The target is a Knr4/Smi1-like domain-containing protein.

Target sequence: MFDFLKNCVVADESIKSDQTPIFYPLKSEEIEEAEDLLKMKFPKELKNFYKEIGYGFLEASSKFFFNRFMDPFSVVDFRLRQDIYEYNPNIDGVDDEESLVFFEVTELSFLTIKFKQANELGQCPIYSEDEKIADSLEEFLIKMGENPDYYI

Starting minibinder: SRERRRIERLALYYRYAVRTGNEEAQERTLKLLVETSGSPEEYAEAILRAMGNSSEEARERILERLRRLQEEAQ

Co-folded model of the target and the binder:
């Protein structure tokens, strides 16, 4: 499903690299523990991405952008308002009943998966604030690979 | 590990706070770091790695600040 990103996966998180995109693999236990803490299952495509690729960073056009594909525990901490996310002024604008934050554009800007809006294939749309920017996670990643500013 | 990834995330947020000149965010991030179960040496290594700088002088300044914050947290 996400084979086009496998060349960007590195086995050792301690390897210093300026490469983007860059991804770090996850263990199944970490993904499952995060779902237990969330008390919900990850959306289908997100779980598949964690299993097949992992987490990491997409290409960014600005040094002020993270473009960080969040690891499962960061998703947990954001949803539970824990750790660094306790202090984020923009978190009150996120509708937790409909949305799961999975991607940090910057410290203050995030993307969501609308997990209540799955299609027949189990694909959920991706949003930047109130704007739908992709019909699926796969579409989002393909478009970001072509132009990291496509939705800005 | 979960804790290692948390430390690395905090180091990334610290780098951002430095790049944007946000001193309040710098302090907040370092305070969160010292509340984890890692060591000041581990925190300093994560910060230097995230910033792409490994000078011994920078390392010692970060270590001194982290140790001071850890003492204040007690």
């Amino acid at each position: 499903m996400f084979d086009f990103l496998k060349n960007c996966v590195v086995a050792d998180e301690s390897i210093k690299s300026d490469q983007t995109p860059i991804f770090y693999p996850l263990k199944s236990e970490e993904i499952e523990e995060a779902e237990d803490l969330l008390k919900m299952k990850f959306p289908k495509e997100l779980k598949n991405f964690y299993k097949e690729i992992g987490y990491g960073f997409l290409e960014a056009s600005s040094k002020f952008f993270f473009n960080r594909f969040m690891d499962p525990f960061s998703v947990v901490d954001f949803r539970l308002r824990q750790d660094i996310y306790e202090y984020n002024p923009n978190i009150d604008g996120v509708d937790d009943e409909e949305s799961l934050v999975f991607f940090e554009v910057t410290e203050l800007s995030f993307l969501t998966i609308k997990f209540k809006q799955a299609n027949e294939l189990g694909q959920c749309p991706i949003y930047s604030e109130d704007e739908k920017i992709a019909d699926s996670l796969e579409e989002f990643l393909i478009k970001m690979g072509e132009n990291p500013d496509y939705y800005i | 590990s979960r804790e290692r990834r948390r430390i690395e995330r905090l180091a990334l947020y610290y780098r951002y706070a430095v790049r944007t000149g946000n001193e309040e965010a710098q302090e907040r991030t370092l305070k969160l770091l010292v509340e984890t179960s890692g060591s000041p040496e581990e925190y300093a290594e994560a910060i230097l790695r995230a910033m792409g700088n490994s000078s011994e002088e920078a390392r010692e300044r970060i270590l001194e600040r982290l140790r001071r914050l850890q003492e204040e947290a007690q």

Every structure and binding outcome described here is a computational prediction, and none has been measured.

## Design 1: R5N/E8V

On the binder's first helix, R5 forms salt bridges with target E13 and E30 and rests against Y55, while binder E8 sits near the like-charged target E13. With R5N/E8V, predicted binding deteriorates sharply, and no reliable pose emerges. Losing the arginine's reach may outweigh any relief of repulsion. The starting design remains the parent, the one to which new mutations are added.

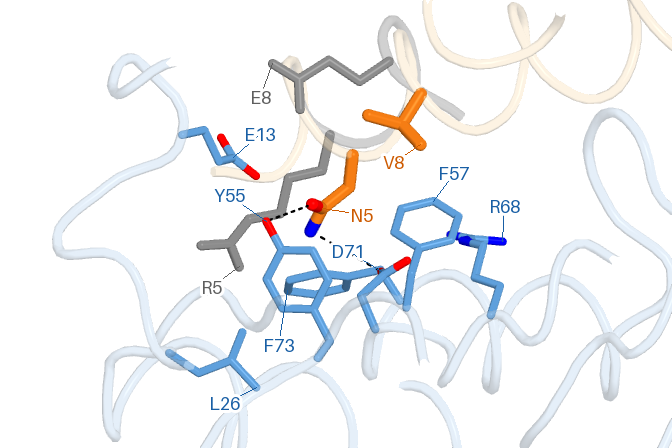
R5N/E8V near target E13, Y55 and F57, with old side chains gray, new ones orange and target residues blue. In every panel, a dashed line is a polar contact in that particular model; the text counts only contacts that most of the models share.

## Design 2: Y13T/R28Q

Binder Y13, on helix 1, lies against target F66, I84 and E107 and hydrogen-bonds to E104. On helix 2, R28 leans on target Y87. Y13T/R28Q gives a far worse predicted binder that cannot be placed with confidence, so the parent stays. Threonine is probably too short to replace the ring, although R28Q may contribute.

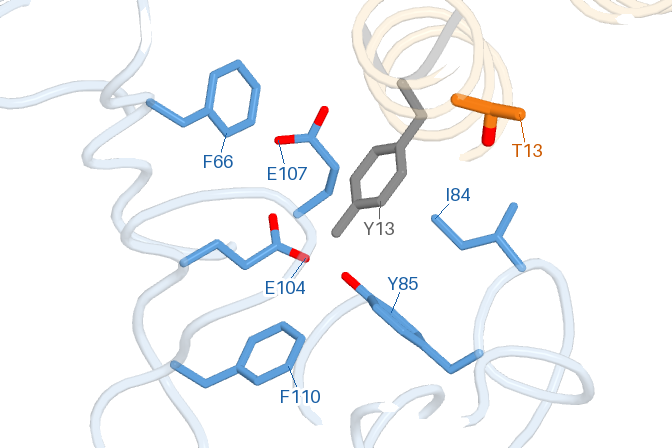
Y13T beside target F66, I84, E104 and E107.

## Design 3: R5H/Y13I

This pair replaces the arginine bridging target E13 and E30 and the tyrosine bonded to target E104. Grafting R5H/Y13I onto the parent greatly loosens its modelled grip, and both are dropped. There is no trustworthy pose to inspect, but histidine lacks arginine's reach and isoleucine's side chain cannot hydrogen-bond. Either could matter.

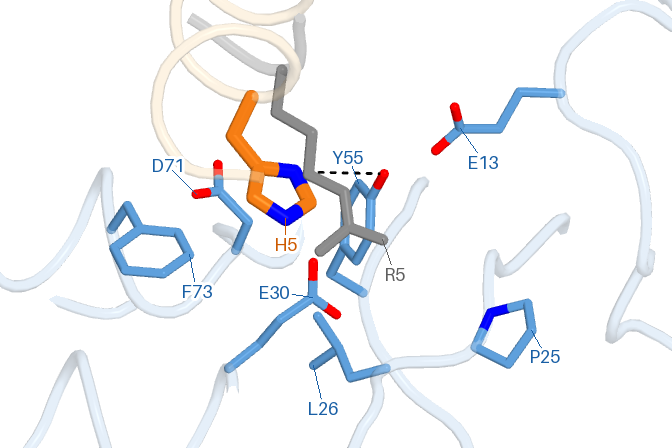
R5H among target E13, E30, Y55 and D71.

## Design 4: R2W/R6V

Early in helix 1, R2 pairs with target E33 and touches F73, while binder R6 pairs with target D83. R2W/R6V is predicted to weaken binding severely and is discarded. The binder finds no convincing placement, which suggests that hydrophobic side chains cannot replace at least one of these charges on an acidic surface.

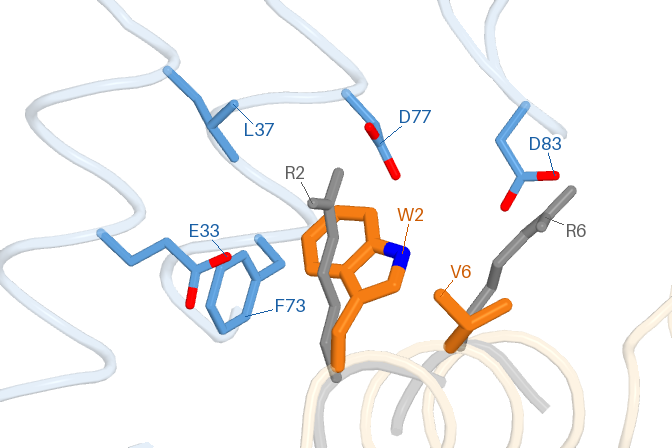
R2W/R6V with target E33, F73 and D83.

## Design 5: R9Y/T29I

Binder R9, on helix 1, forms salt bridges with target D77 and D83, hydrogen-bonds to S74 and lies against R68 and Y85. On helix 2, T29 only grazes target I84. With R9Y/T29I, computed binding falls far below that of the parent, which stays. No dependable pose remains, and I suspect the loss of charge between the two aspartates.

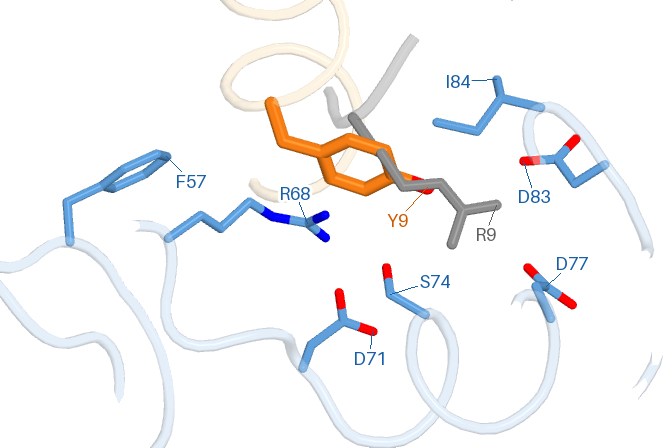
R9Y among target R68, S74, D77 and D83.

## Design 6: R5Q/Y13H

Here the binder gives up R5, the partner of target E13 and E30, and Y13, the ring beside target F66 and E104. R5Q/Y13H yields a better predicted binder and becomes the parent.

Q5 hydrogen-bonds to target E30 and contacts Y55 and D71. Binder H13 keeps the bond to target E104 and the packing against F66, I84 and E107. Binder L12 and R19 also gain contacts with target F66 and F64, respectively. Both replacements seem to preserve polar interactions with less bulk, though neither can be credited alone.

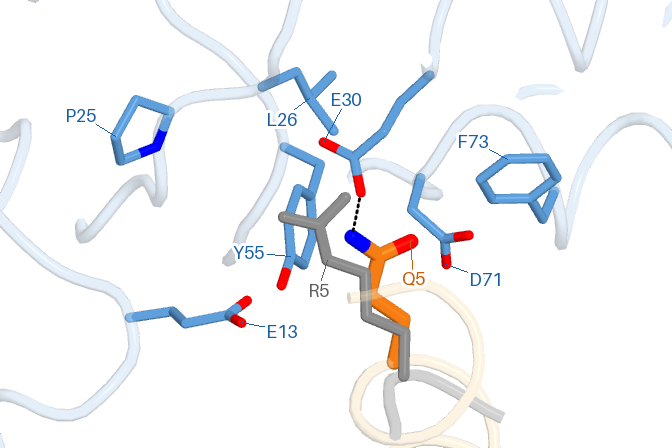
R5Q beside target E30, Y55 and D71.

## Design 7: R19I/A25M

Near the end of helix 1, R19 touches target K63 and F64 and hydrogen-bonds to the K63 backbone. On helix 2, A25 just brushes target E107. Adding R19I/A25M leaves the modelled grip about the same, and the parent is retained. I19 touches only target F64, while M25 reaches target I84, so new packing may offset the lost bond.

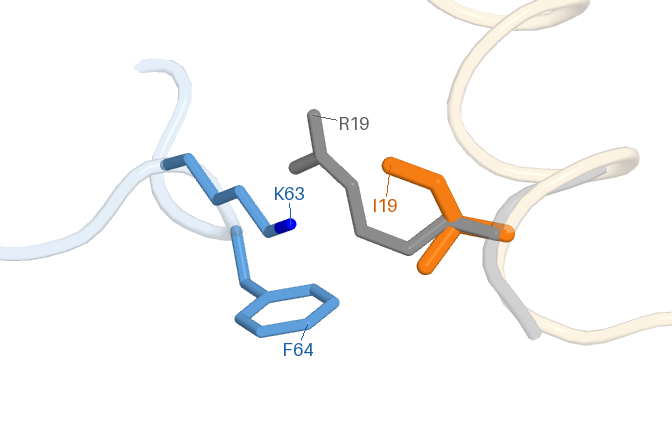
R19I next to target K63 and F64.

## Design 8: Y16A/R19M

Binder Y16, on helix 1, rests on target F66, T106 and E107, one turn from R19 and its bond to the target K63 backbone. Y16A/R19M is predicted to strengthen binding greatly and becomes the parent.

A16 still contacts target F66 and E107, and M19 lies along target K63 and F64. Binder R15 now bonds to the K63 backbone, and Q5 gains a hydrogen bond to target E13. Removing the bulky ring may let the helix seat better, but methionine's share cannot be separated.

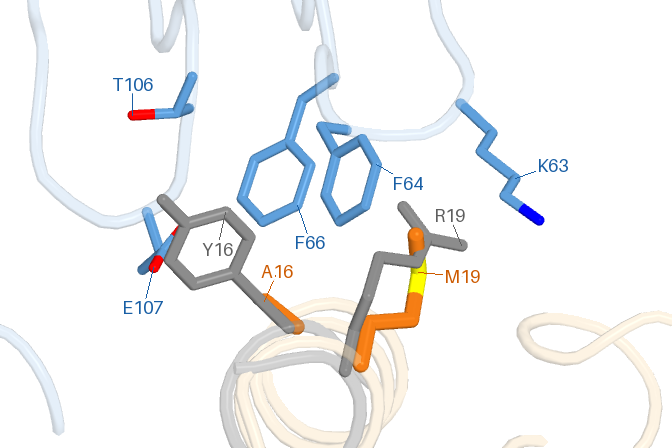
Y16A/R19M against target K63, F64, F66 and E107.

## Design 9: E8Q/T29I

In this parent, E8 has no persistent target contact and T29 scarcely reaches target I84. With E8Q/T29I, predicted binding holds steady, so the parent stays. Q8 meets target F57, I29 packs against target I84, and binder R4 pairs with target D12. Binder S1 and R4 lose contacts around target E13, however, so gains and losses may cancel.

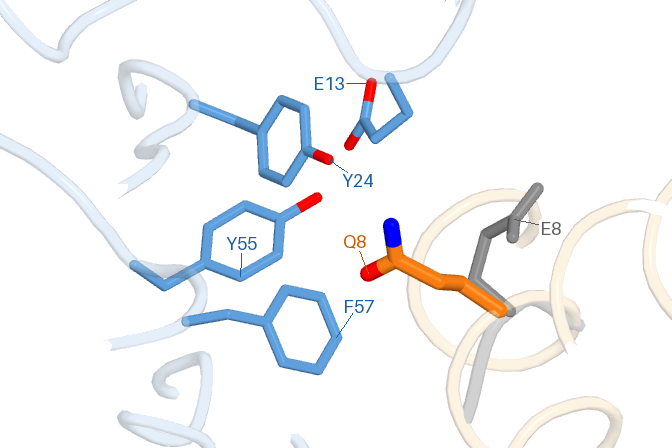
E8Q near target E13, Y55 and F57.

## Design 10: R6H/R9Y

Binder R6 and R9 both pair with target D83, and R9 also with target D77. R6H/R9Y makes a much poorer predicted binder and is set aside. H6 hydrogen-bonds to D83 and Y9 to D77, while binder Q5 loses its bond to target E13. Neutral hydrogen bonds appear to be poor substitutes for salt bridges here.

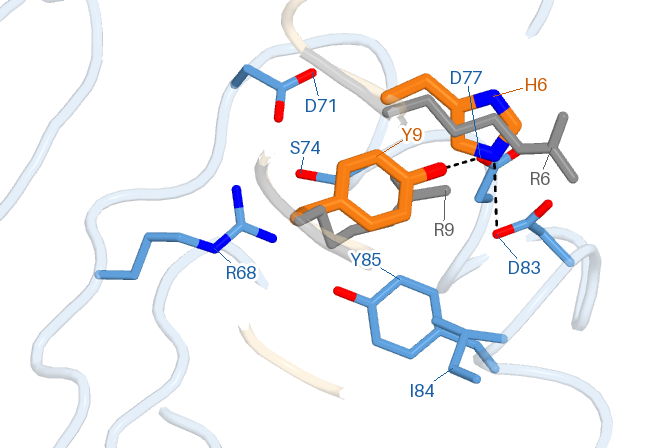
R6H/R9Y facing target S74, D77 and D83.

## Design 11: R4F/L48M

Binder R4, on helix 1, touches target E13 and S14 and bonds to the E13 backbone. L48, on helix 3, has no lasting target contact. Grafting on R4F/L48M leaves the computed grip essentially unchanged, and neither is kept. F4 rests against target E13 and M48 stays off the interface, so the arginine's hydrogen bond looks dispensable.

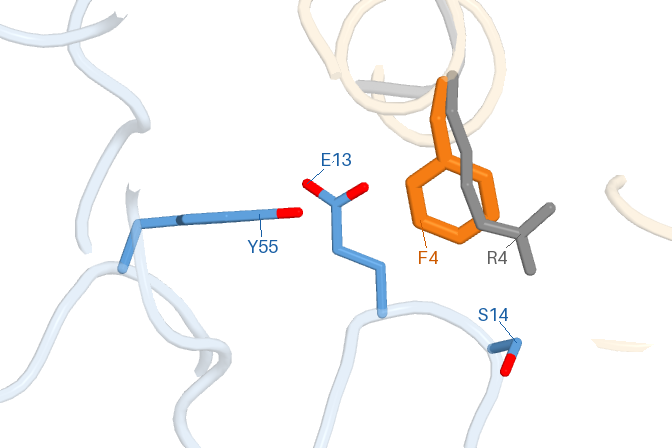
R4F beside target E13 and S14.

## Design 12: R9Q/R28Q

Glutamine replaces both binder R9, between target D77 and D83, and binder R28, against target Y87. R9Q/R28Q is predicted to weaken binding drastically and is dropped. No pose is well defined. Glutamine is polar but cannot balance the aspartates' charge, a plausible cause, though lost packing on Y87 may also count.

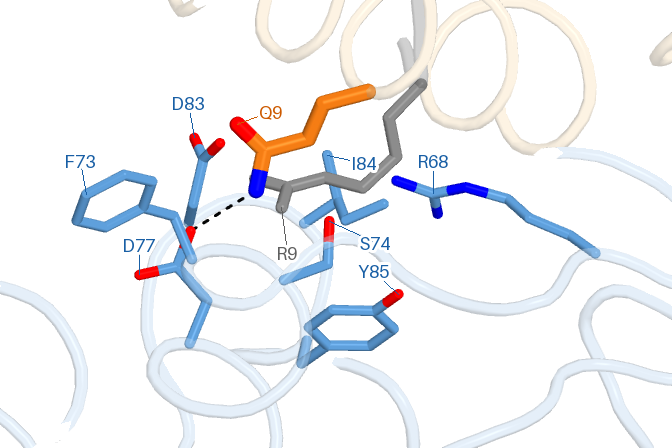
R9Q among target S74, D77, D83 and Y85.

## Design 13: R9S/L10Y

Binder R9 bridges target D77 and D83, and its neighbour L10 sits on target I84. With R9S/L10Y, modelled binding deteriorates steeply, and the parent stands. S9 hydrogen-bonds to target R68 and Y10 to target D83, while binder R6 picks up target D77. These contacts apparently cannot replace the long, charged side chain at position 9.

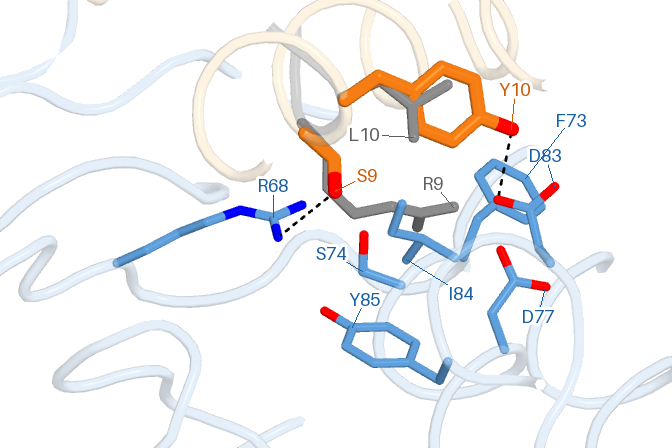
R9S/L10Y with target R68, D77, D83 and I84.

## Design 14: R15E/M19R

Binder R15, on helix 1, bonds to the target K63 backbone, and M19 lies on target K63 and F64. R15E/M19R brings no appreciable change in predicted binding and is not adopted. E15 makes no stable contact, and R19 touches only target F64. This hints that Y16A mattered more than R19M in design 8, although R15E clouds the comparison.

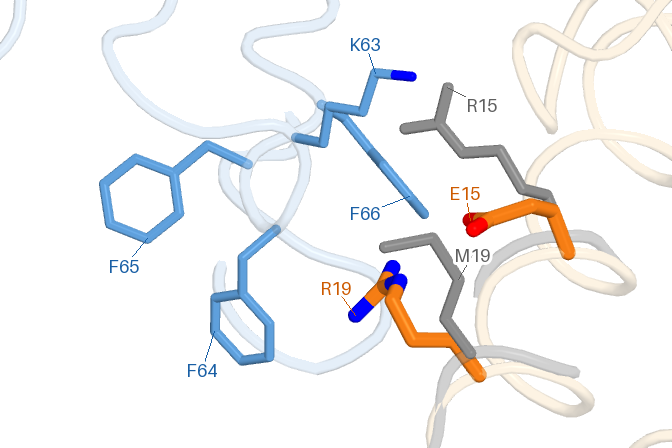
R15E/M19R near target K63 and F64.

## Design 15: R4N/R9L

Binder R4 contacts target E13 and S14, and R9 pairs with target D77 and D83. Introducing R4N/R9L loosens the predicted grip, so the parent stays. N4 hydrogen-bonds to target E13, and L9 keeps packing against target R68 and Y85 without the salt bridges. Binder Q5 also loses its bond to E13, and binder E45 its bridge to target K16. Leucine probably mimics only arginine's aliphatic stem.

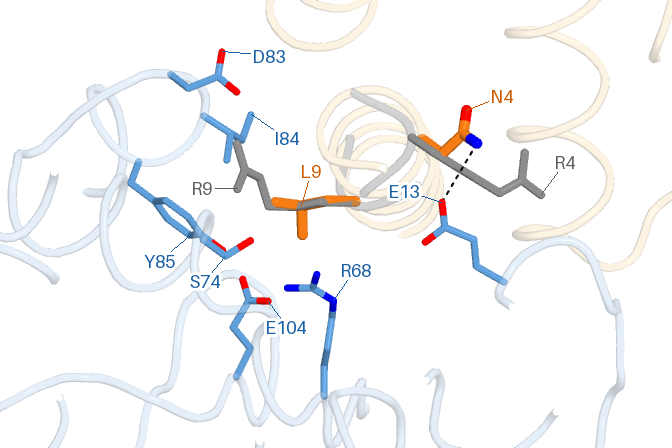
R4N/R9L with target E13, R68 and Y85.

## Design 16: R4Y/Q5N

Binder R4 bonds to the target E13 backbone, and Q5 to target E13 and E30. R4Y/Q5N is computed to weaken binding greatly and is rejected. The pose shifts: Y4 takes over target E30, Y55 and D71, N5 sits by target E13 and F57, and binder R9 loses its salt bridge to target D77. Tyrosine may claim the site that the shorter asparagine vacates, pulling the helix out of register.

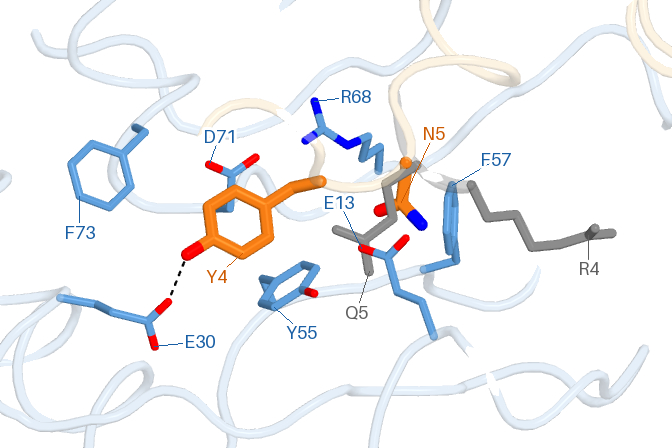
R4Y/Q5N near target E13, E30, Y55 and F57, with the old binder laid onto the new pose.

## Design 17: R4F/E8Q/Y14F/S39D

Of these binder residues, only R4 steadily touches the target, at E13 and S14. E8 and Y14 lie on helix 1 and S39 in a loop. With R4F/E8Q/Y14F/S39D, predicted binding improves, making this the parent.

F4 rests on target E13 and Q8 on target F57, while F14 and D39 make no regular target contact. Binder R9 now lies close to the like charge of target R68. R4F and E8Q each appeared earlier in designs that made no difference, and the contacts do not explain this gain.

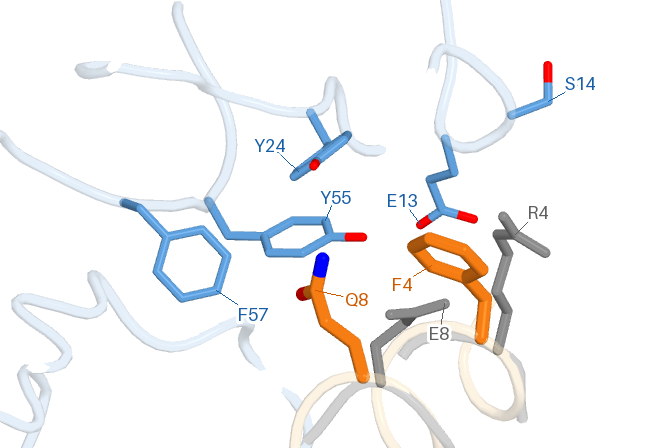
R4F/E8Q beside target E13, S14 and F57.

## Design 18: F4M/H13L/R28I/E45W

Binder F4 touches target E13, H13 bonds to target E104, R28 leans on target Y87, and E45, on helix 3, pairs with target K16. F4M/H13L/R28I/E45W gives a far worse predicted binder with no credible pose, and the parent is kept. Losing the polar ring at position 13 would fit designs 2 and 3, but any of these mutations could contribute.

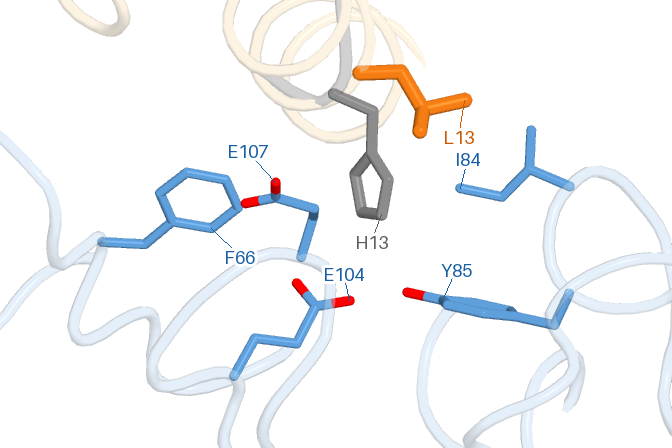
H13L among target F66, I84, E104 and E107.

## The final design and what the target favors

Design 17 is the best overall. It carries R4F/R5Q/E8Q/Y13H/Y14F/Y16A/R19M/S39D and is predicted to bind far better than the start, through a confidently modelled interface.

Final sequence: SREFQRIQRLALHFRAAVMTGNEEAQERTLKLLVETSGDPEEYAEAILRAMGNSSEEARERILERLRRLQEEAQ

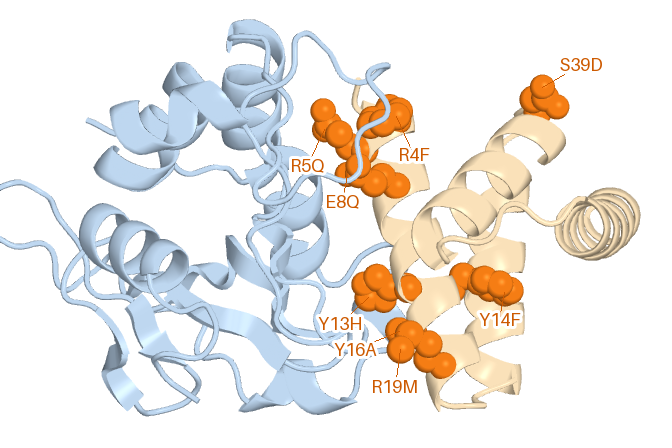
The final complex, with the target pale blue, the binder pale orange and side chains that differ from the start as orange spheres.

The predictions favor an interface carried by binder helix 1, with support from R28 and L32 on helix 2 and E45 and R49 on helix 3. Because mutations always came in groups, the preferences at single positions are inferences.

The clearest is for arginine at binder position 9, facing target D77 and D83, with binder R2 and R6 supplying further salt bridges. Position 13 favors a ring that can hydrogen-bond to target E104, either histidine or tyrosine. Position 5 suits a polar side chain long enough to reach target E30, such as glutamine. Leucines at 10 and 12 cover target I84, F57 and F66, and a small residue appears to suit 16. Positions 15 and 19 are more forgiving, and 4 accepts arginine or phenylalanine.

The predictions argue against replacing binder R9, making positions 2 and 6 both hydrophobic, putting threonine or an aliphatic residue at 13, or shortening position 5 to asparagine or histidine.